Minibinder variants against the methyltransferase RsmD

The target is 16S rRNA (guanine(966)-N(2))-methyltransferase RsmD.

Target sequence: MRVIAGSAGGLRLAAPPERGTRPITDRVKETLFGILGQRVFDARCCDLYAGSGAIGIEALSRGAAHCDFVEQSRTALATIRENLARTGLSGDATLHRVAVAAFLASPSAQEYDLAFLDPPYEQRDILAPLERLLPHLADGATVVVKHFWRTPIPEPKGLARWRERRFGETAITFLAAGTAEHTLEEP

Starting minibinder: MEELRRAFHNYRDAIRESRRADRDPSSTPEEVARARAEARAARARFREAMREHGMTLLETLQRFM

Structure prediction before any mutation:
């Protein structure tokens, strides 16, 4: 797996040794960030359920201002740290070894313009993480959920879906924070 | 609006340089620290300029990118 574009474009990323993870493919990541487009520049990001950090690292490479990486696994965090060092992006990242729910309840959680959720397959409750995330979203923020295609993605008050894409068994759903969807779409 | 455009481009240039310095093995710790400090200052000026013009980040990027 590699960084697709930006300052670290083309650099390879290590994967964590953990079993049962479904790392994001380069194709899915390219489409995800193609849809995000300009929203990435100067974005304050969080990579919740970070795994290898591939999604948050791609955001940083493409010009995001900062990314909080949240991951419970010690070995996965070591992989994220190694990947940040390889890409020269360590200075723009903060790593948190903690459960997502505890992180979002803590003073460590900041205000975000972009939030990425890639929970494990076993976690089918998407509503609770979205509700916990809501108070941390800036006006106009985008939330990106990577999920099994059959898993319904709820829209709690304050979030509205504006895009979804499917790649085999994987789907990516984009939600906007606020009262109206604002896009930077250009033909 | 010229002030905001200038602040945007200055910040974009400064963060690009900071990341280049951070990646370059020939950079001294002093050079990396200076580049990072300059990027933080440019970001602060950019954010202040957006606030003064009443513009969100999305609106600003839409206008100047």
């Amino acid at each position: 797996m590699r960084v697709i574009a930006g300052s670290a474009g083309g650099l390879r990323l290590a994967a964590p040794p953990e079993r049962g993870t479904r790392p994001i493919t380069d194709r899915v990541k390219e489409t995800l960030f193609g849809i995000l487009g300009q929203r990435v520049f100067d974005a304050r990001c969080c990579d919740l359920y970070a795994g290898s950090g591939a999604i948050g690292i791609e955001a940083l490479s493409r010009g995001a201002a900062h990314c909080d990486f949240v991951e419970q696994s010690r070995t996965a965090l070591a992989t994220i740290r190694e990947n940040l060092a390889r890409t020269g992006l360590s200075g723009d990242a903060t790593l948190h070894r903690v459960a997502v729910a505890a992180f979002l309840a803590s003073p460590s959680a900041q205000e975000y313009d972009l939030a990425f959720l890639d929970p494990p397959y076993e976690q089918r409750d998407i509503l609770a993480p979205l509700e916990r995330l809501l108070p941390h979203l800036a006006d106009g923020a985008t939330v990106v959920v990577k999920h099994f295609w059959r898993t319904p993605i709820p829209e709690p008050k304050g979030l509205a879906r504006w895009r979804e894409r499917r790649f085999g068994e994987t789907a990516i759903t984009f939600l906007a924070a606020g009262t109206a969807e604002h896009t930077l779409e250009e033909p | 609006m010229e002030e905001l455009r200038r602040a945007f481009h200055n910040y974009r240039d400064a963060i690009r340089e900071s990341r280049r310095a951070d990646r370059d093995p020939s950079s001294t710790p002093e050079e990396v620290a200076r580049a990072r400090a300059e990027a933080r200052a440019a970001r602060a000026r950019f954010r202040e300029a957006m606030r003064e013009h009443g513009m969100t980040l999305l609106e600003t990027l839409q206008r100047f990118m």

Every structure and binding outcome here comes from prediction rather than measurement.

The takeaway for R19T is that predicted binding holds about steady against the parent, here the starting design. On binder helix 1, R19 hydrogen-bonds to the backbone of target L60 and A64, rests against L89 and forms a salt bridge with D92. Threonine keeps no lasting contact, and the contacts do not explain why this costs so little. The parent keeps R19.

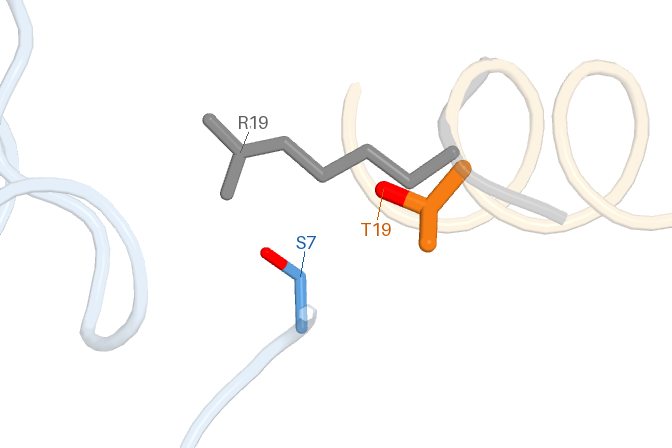
R19T near target S7, with the old side chain in gray, the new one in orange and the target in blue. Here and below, any dashes link polar atoms that lie close in one sampled model; the text counts only contacts that most of the models share.

If F8N is tested, it should come out far behind the parent. F8, on binder helix 1, lies against target F41, and the mutant cannot be placed reliably on the target. A small polar amide is probably a poor substitute for a ring covering this hydrophobic side chain. F8 stays.

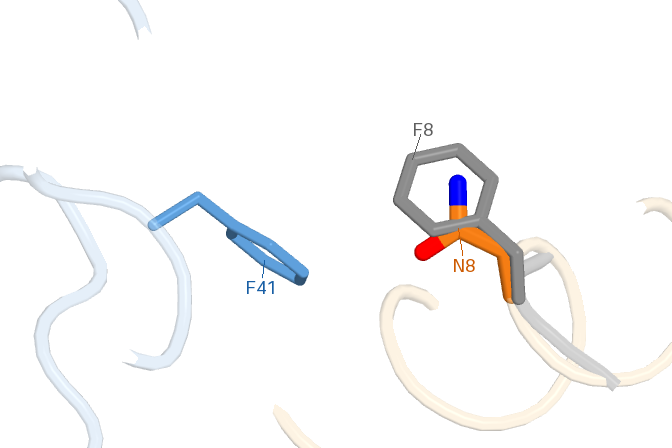
F8N beside target F41.

Relative to the parent, L57F is predicted to strongly disfavor complex formation. L57, on binder helix 3, sits against target D42. With phenylalanine the binding orientation becomes uncertain, perhaps because the larger, rigid ring does not fit there. The substitution is dropped.

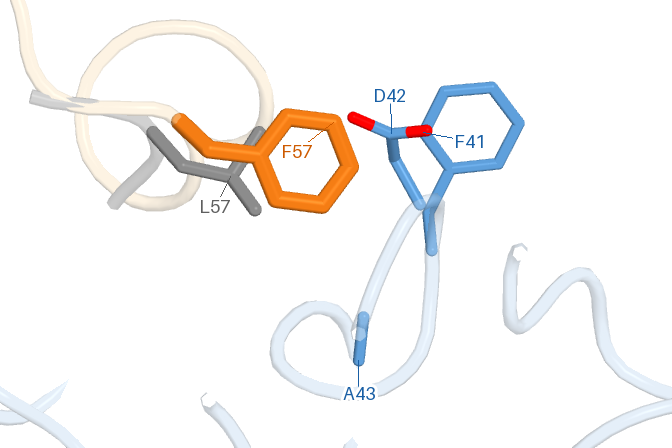
L57F with target F41, D42 and A43.

The R47W mutant's modelled grip on the target is far looser than the parent's. R47, on binder helix 2, forms a salt bridge with target D42 and hydrogen-bonds to its backbone, though it also lies near the like-charged target R44. Tryptophan yields no dependable complex and may be too bulky for this polar site. It is not kept.

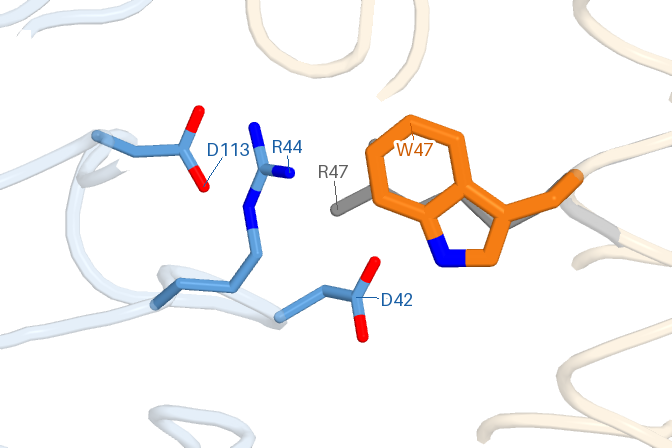
R47W with target D42, R44 and D113.

Here R47H is examined, and predicted binding is greatly enhanced. Histidine gives up the salt bridge but still hydrogen-bonds to target D42. Neither it nor binder R43 now places a positive charge close to target R44. A compact, mostly neutral side chain plausibly relieves repulsion while keeping a polar contact, whereas tryptophan suggests that removing the charge is not enough. R47H becomes the parent.

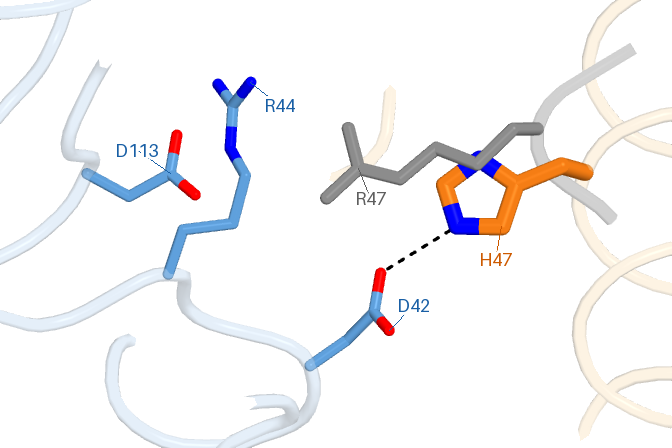
R47H with target D42, R44 and D113.

For Y11W, the takeaway is that computed binding deteriorates sharply. Y11, on binder helix 1, lies against target F41 and D42 and hydrogen-bonds to D42. The mutant has no well-defined bound arrangement, possibly because the wider indole cannot reproduce tyrosine's fit or the reach of its hydroxyl. Y11 stays.

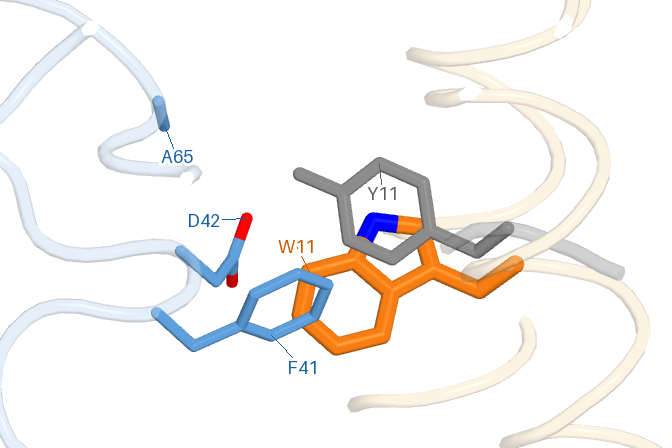
Y11W with target F41, D42 and A65.

Put to the test, R19E is expected to fall far behind the parent. Binder R19 pairs with target D92 and bonds to the backbone of L60 and A64, while the glutamate mutant has no reliable placement. Since threonine is tolerated, the likely problem is a negative charge facing D92 and backbone carbonyls, more than the loss of arginine. The parent is unchanged.

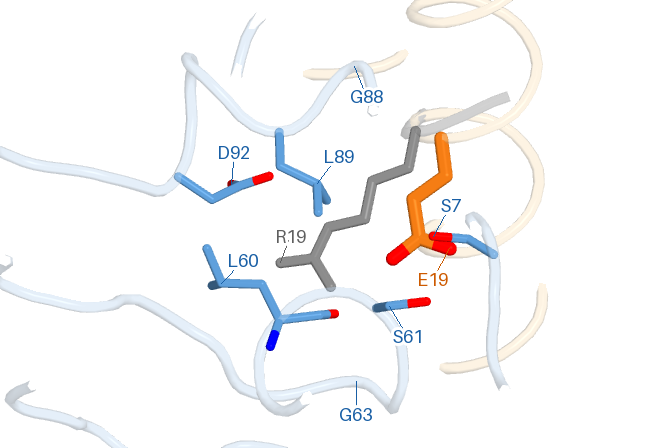
R19E among target residues including S7, L60, L89 and D92.

Compared with the parent, Y11F strongly disfavors complex formation in the prediction. The ring still lies against target F41 and D42, but the hydrogen bond to D42 is gone, and binder R36 also loses its packing against target G91. Together with Y11W, this suggests that the site needs tyrosine's precisely placed hydroxyl. Y11 is retained.

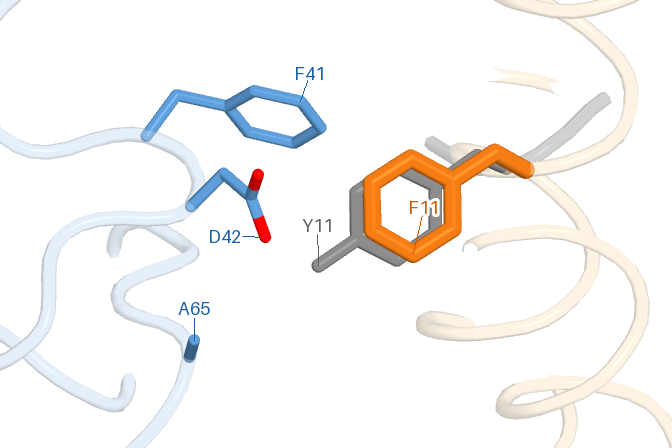
Y11F with target F41, D42 and A65.

The D22Y mutant's predicted grip is much looser than the parent's. At this position on binder helix 1, both aspartate and tyrosine touch target G88. The mutant even adds contacts, from binder I15 to target F41 and from binder R19 to target S7, so the contacts do not account for the decline. D22 stays.

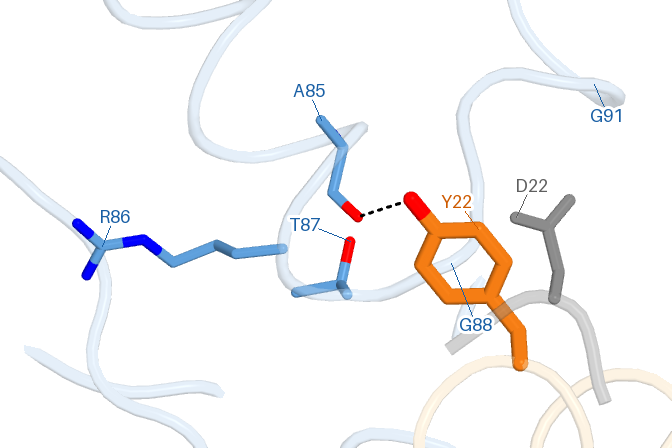
D22Y with target A85, R86, T87, G88 and G91.

With R36A, modelled binding is diminished. R36, on binder helix 2, rests against target G91 and hydrogen-bonds to its backbone, whereas alanine makes no persistent contact. A long hydrogen-bond donor probably suits this loop, where glycine offers only backbone. R36 is kept.

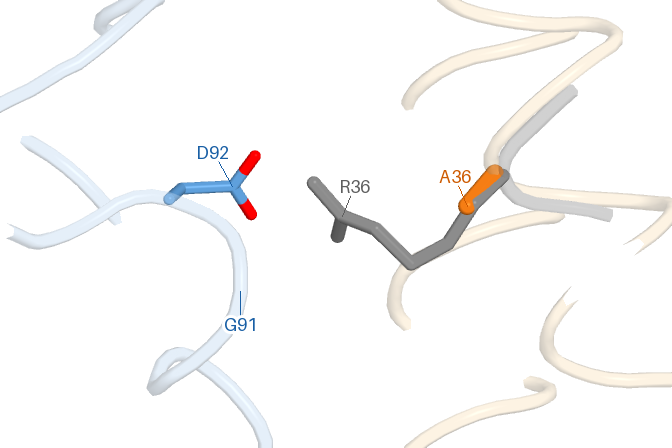
R36A with target G91 and D92.

The takeaway for I15M is that predicted binding improves. I15, on binder helix 1, has no stable contact in the parent, but methionine reaches target F41 and G63. Its longer, flexible side chain seems to extend the nonpolar cover around F41. The parent is now R47H+I15M.

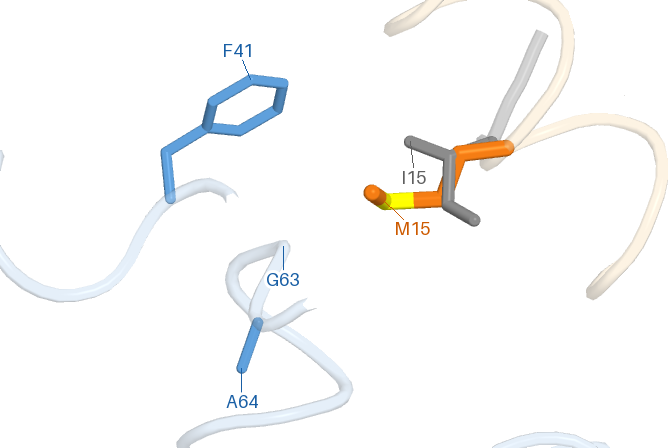
I15M with target F41, G63 and A64.

If L57Y is tested, it should trail the parent by a wide margin. Binder L57 fits against target D42, and tyrosine leaves the complex poorly defined. Its hydroxyl could in principle bond to aspartate, but the result matches L57F, suggesting that an aromatic ring is the obstacle. L57 stays.

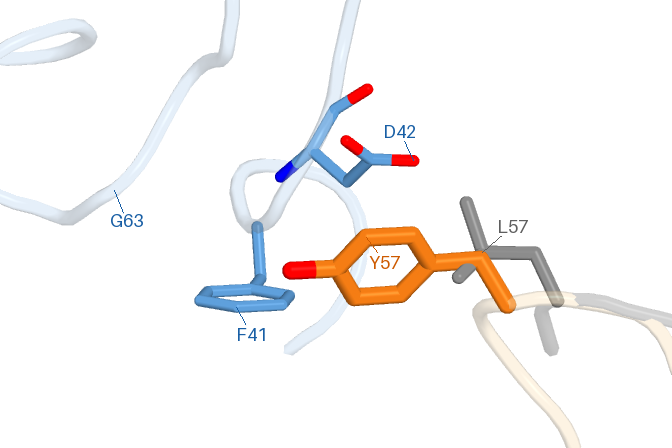
L57Y with target F41, D42 and G63.

Relative to the parent, R19H is predicted to favor complex formation. Histidine trades arginine's backbone bonds and salt bridge for hydrogen bonds to target S7 and D92, and nestles against S7 and L89. Binder R23 also gains a contact with target L11. The compact ring, able to donate and accept hydrogen bonds, appears well matched to these target loops. The parent becomes R47H+I15M+R19H.

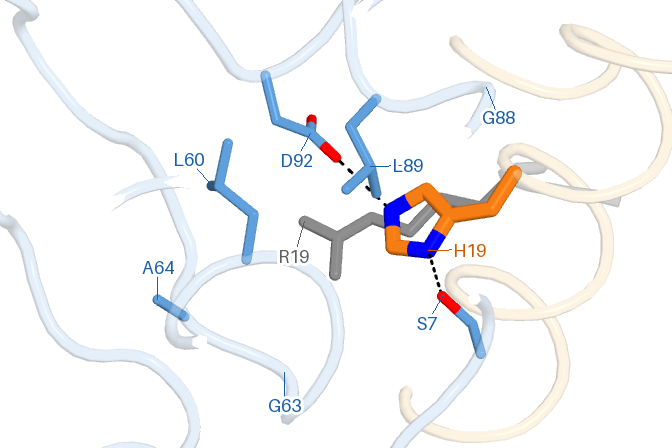
R19H among target residues including S7, L89 and D92.

The M15I mutant's computed grip is about as tight as the parent's. Isoleucine touches target F41 but not G63, and binder L61 loses its backbone hydrogen bond to target Q38. Methionine's earlier advantage does not show in this reversal, perhaps because isoleucine now reaches F41 in the H19 background. M15 is carried forward.

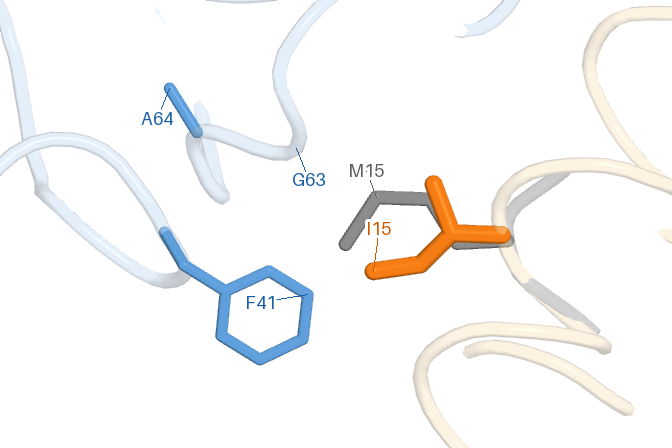
M15I with target F41, G63 and A64.

Here R16I is examined, and predicted binding is essentially unaffected. Both side chains lean against target S7 from binder helix 1, so this contact probably does not depend on arginine's charge. The parent keeps R16.

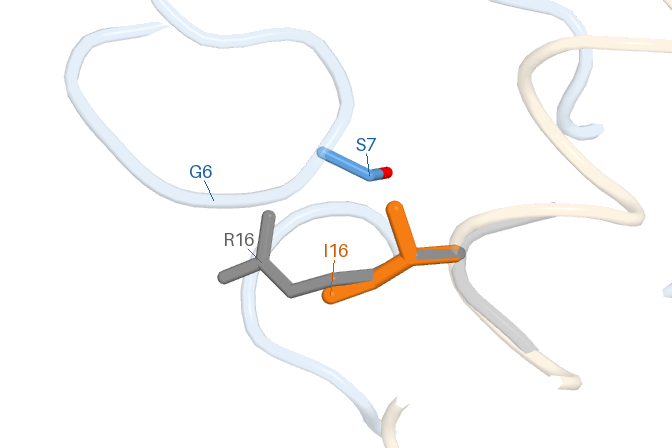
R16I with target G6 and S7.

For L61A, the takeaway is that modelled binding holds roughly steady. L61, on binder helix 3, lies against target Q38 and F41 and makes a backbone hydrogen bond to Q38. Alanine only grazes Q38, but binder F46 now meets target F41 and binder L58 meets target Q38, which may compensate. L61 stays.

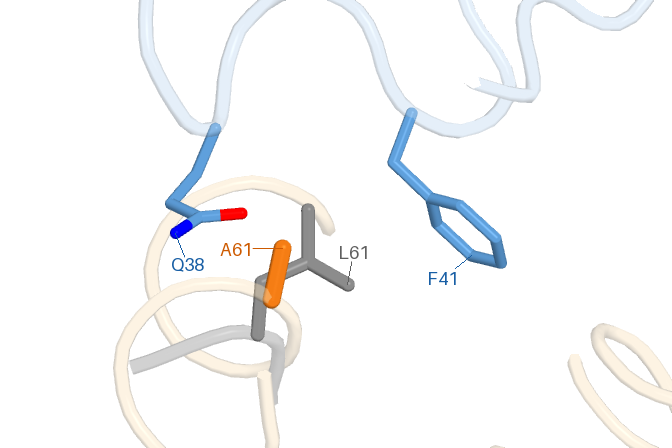
L61A with target Q38 and F41.

In a test, H19L would be expected to finish far behind the parent. Leucine cannot make binder H19's hydrogen bonds to target S7 and D92, and no trustworthy bound structure emerges. Threonine also lacks those bonds yet is level with arginine in the starting design, so placing a larger nonpolar group at this polar site may carry its own cost. H19 is retained.

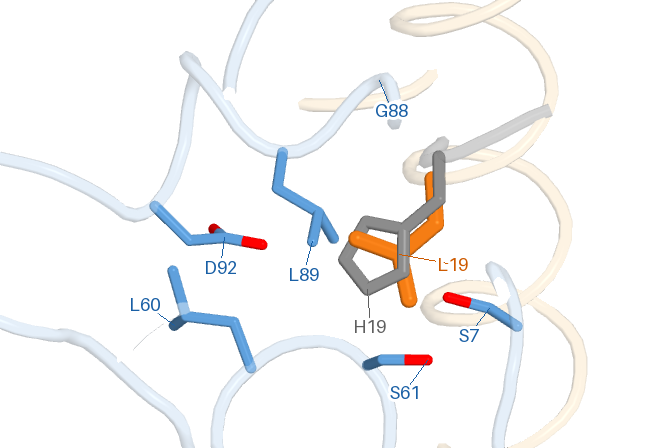
H19L among target residues including S7, L89 and D92.

Relative to the parent, L61V is predicted to leave complex formation about the same. Valine still touches target Q38 and F41, without the backbone hydrogen bond. As with alanine, that bond and leucine's full length appear dispensable. The parent is unchanged.

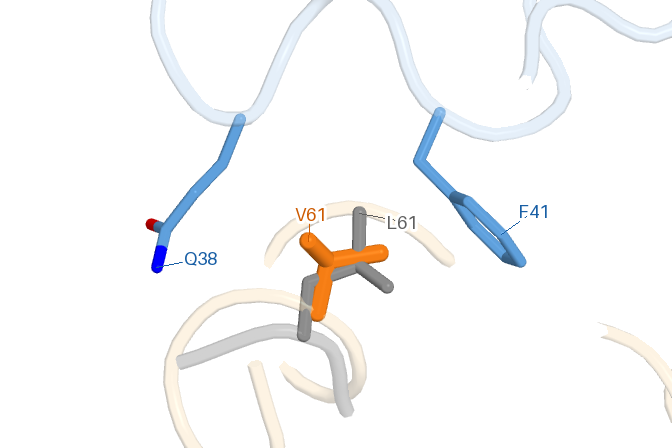
L61V with target Q38 and F41.

The best design overall is R47H+I15M+R19H. Its interface is modelled with confidence, and its predicted binding is far better than that of the starting design.

Final minibinder: MEELRRAFHNYRDAMRESHRADRDPSSTPEEVARARAEARAARARFHEAMREHGMTLLETLQRFM

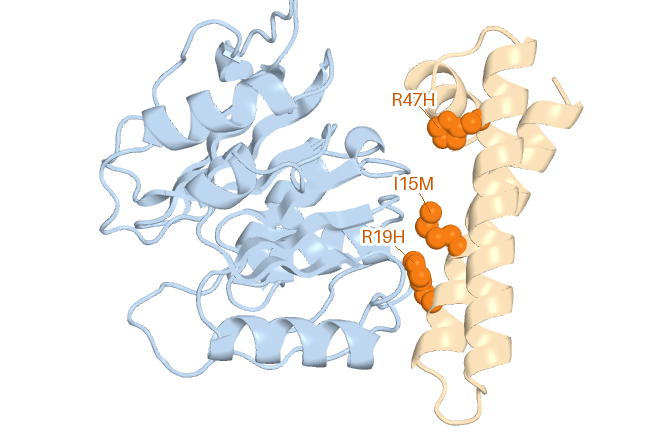
The whole final complex, with the target in pale blue, the binder in pale orange and binder M15, H19 and H47 as orange spheres.

The predictions favor a binder that surrounds target F41 with nonpolar surface and offers hydrogen bonds to neighboring D42. On the binder, that means an aromatic F8, Y11 with its hydroxyl, an aliphatic L57 and a hydrophobic residue at 15 that reaches F41. At binder position 47 they favor histidine, which bonds to target D42 without bringing a positive charge up to target R44. Along the target loops bearing S7 and L89 to D92, they favor histidine at binder position 19 and arginine over alanine at 36. Binder positions 16 and 61 are more forgiving, accepting isoleucine and smaller aliphatic side chains respectively.

The predictions argue against asparagine at binder position 8, other aromatics at 11, glutamate or leucine at 19, tyrosine at 22, tryptophan at 47 and aromatic rings at 57.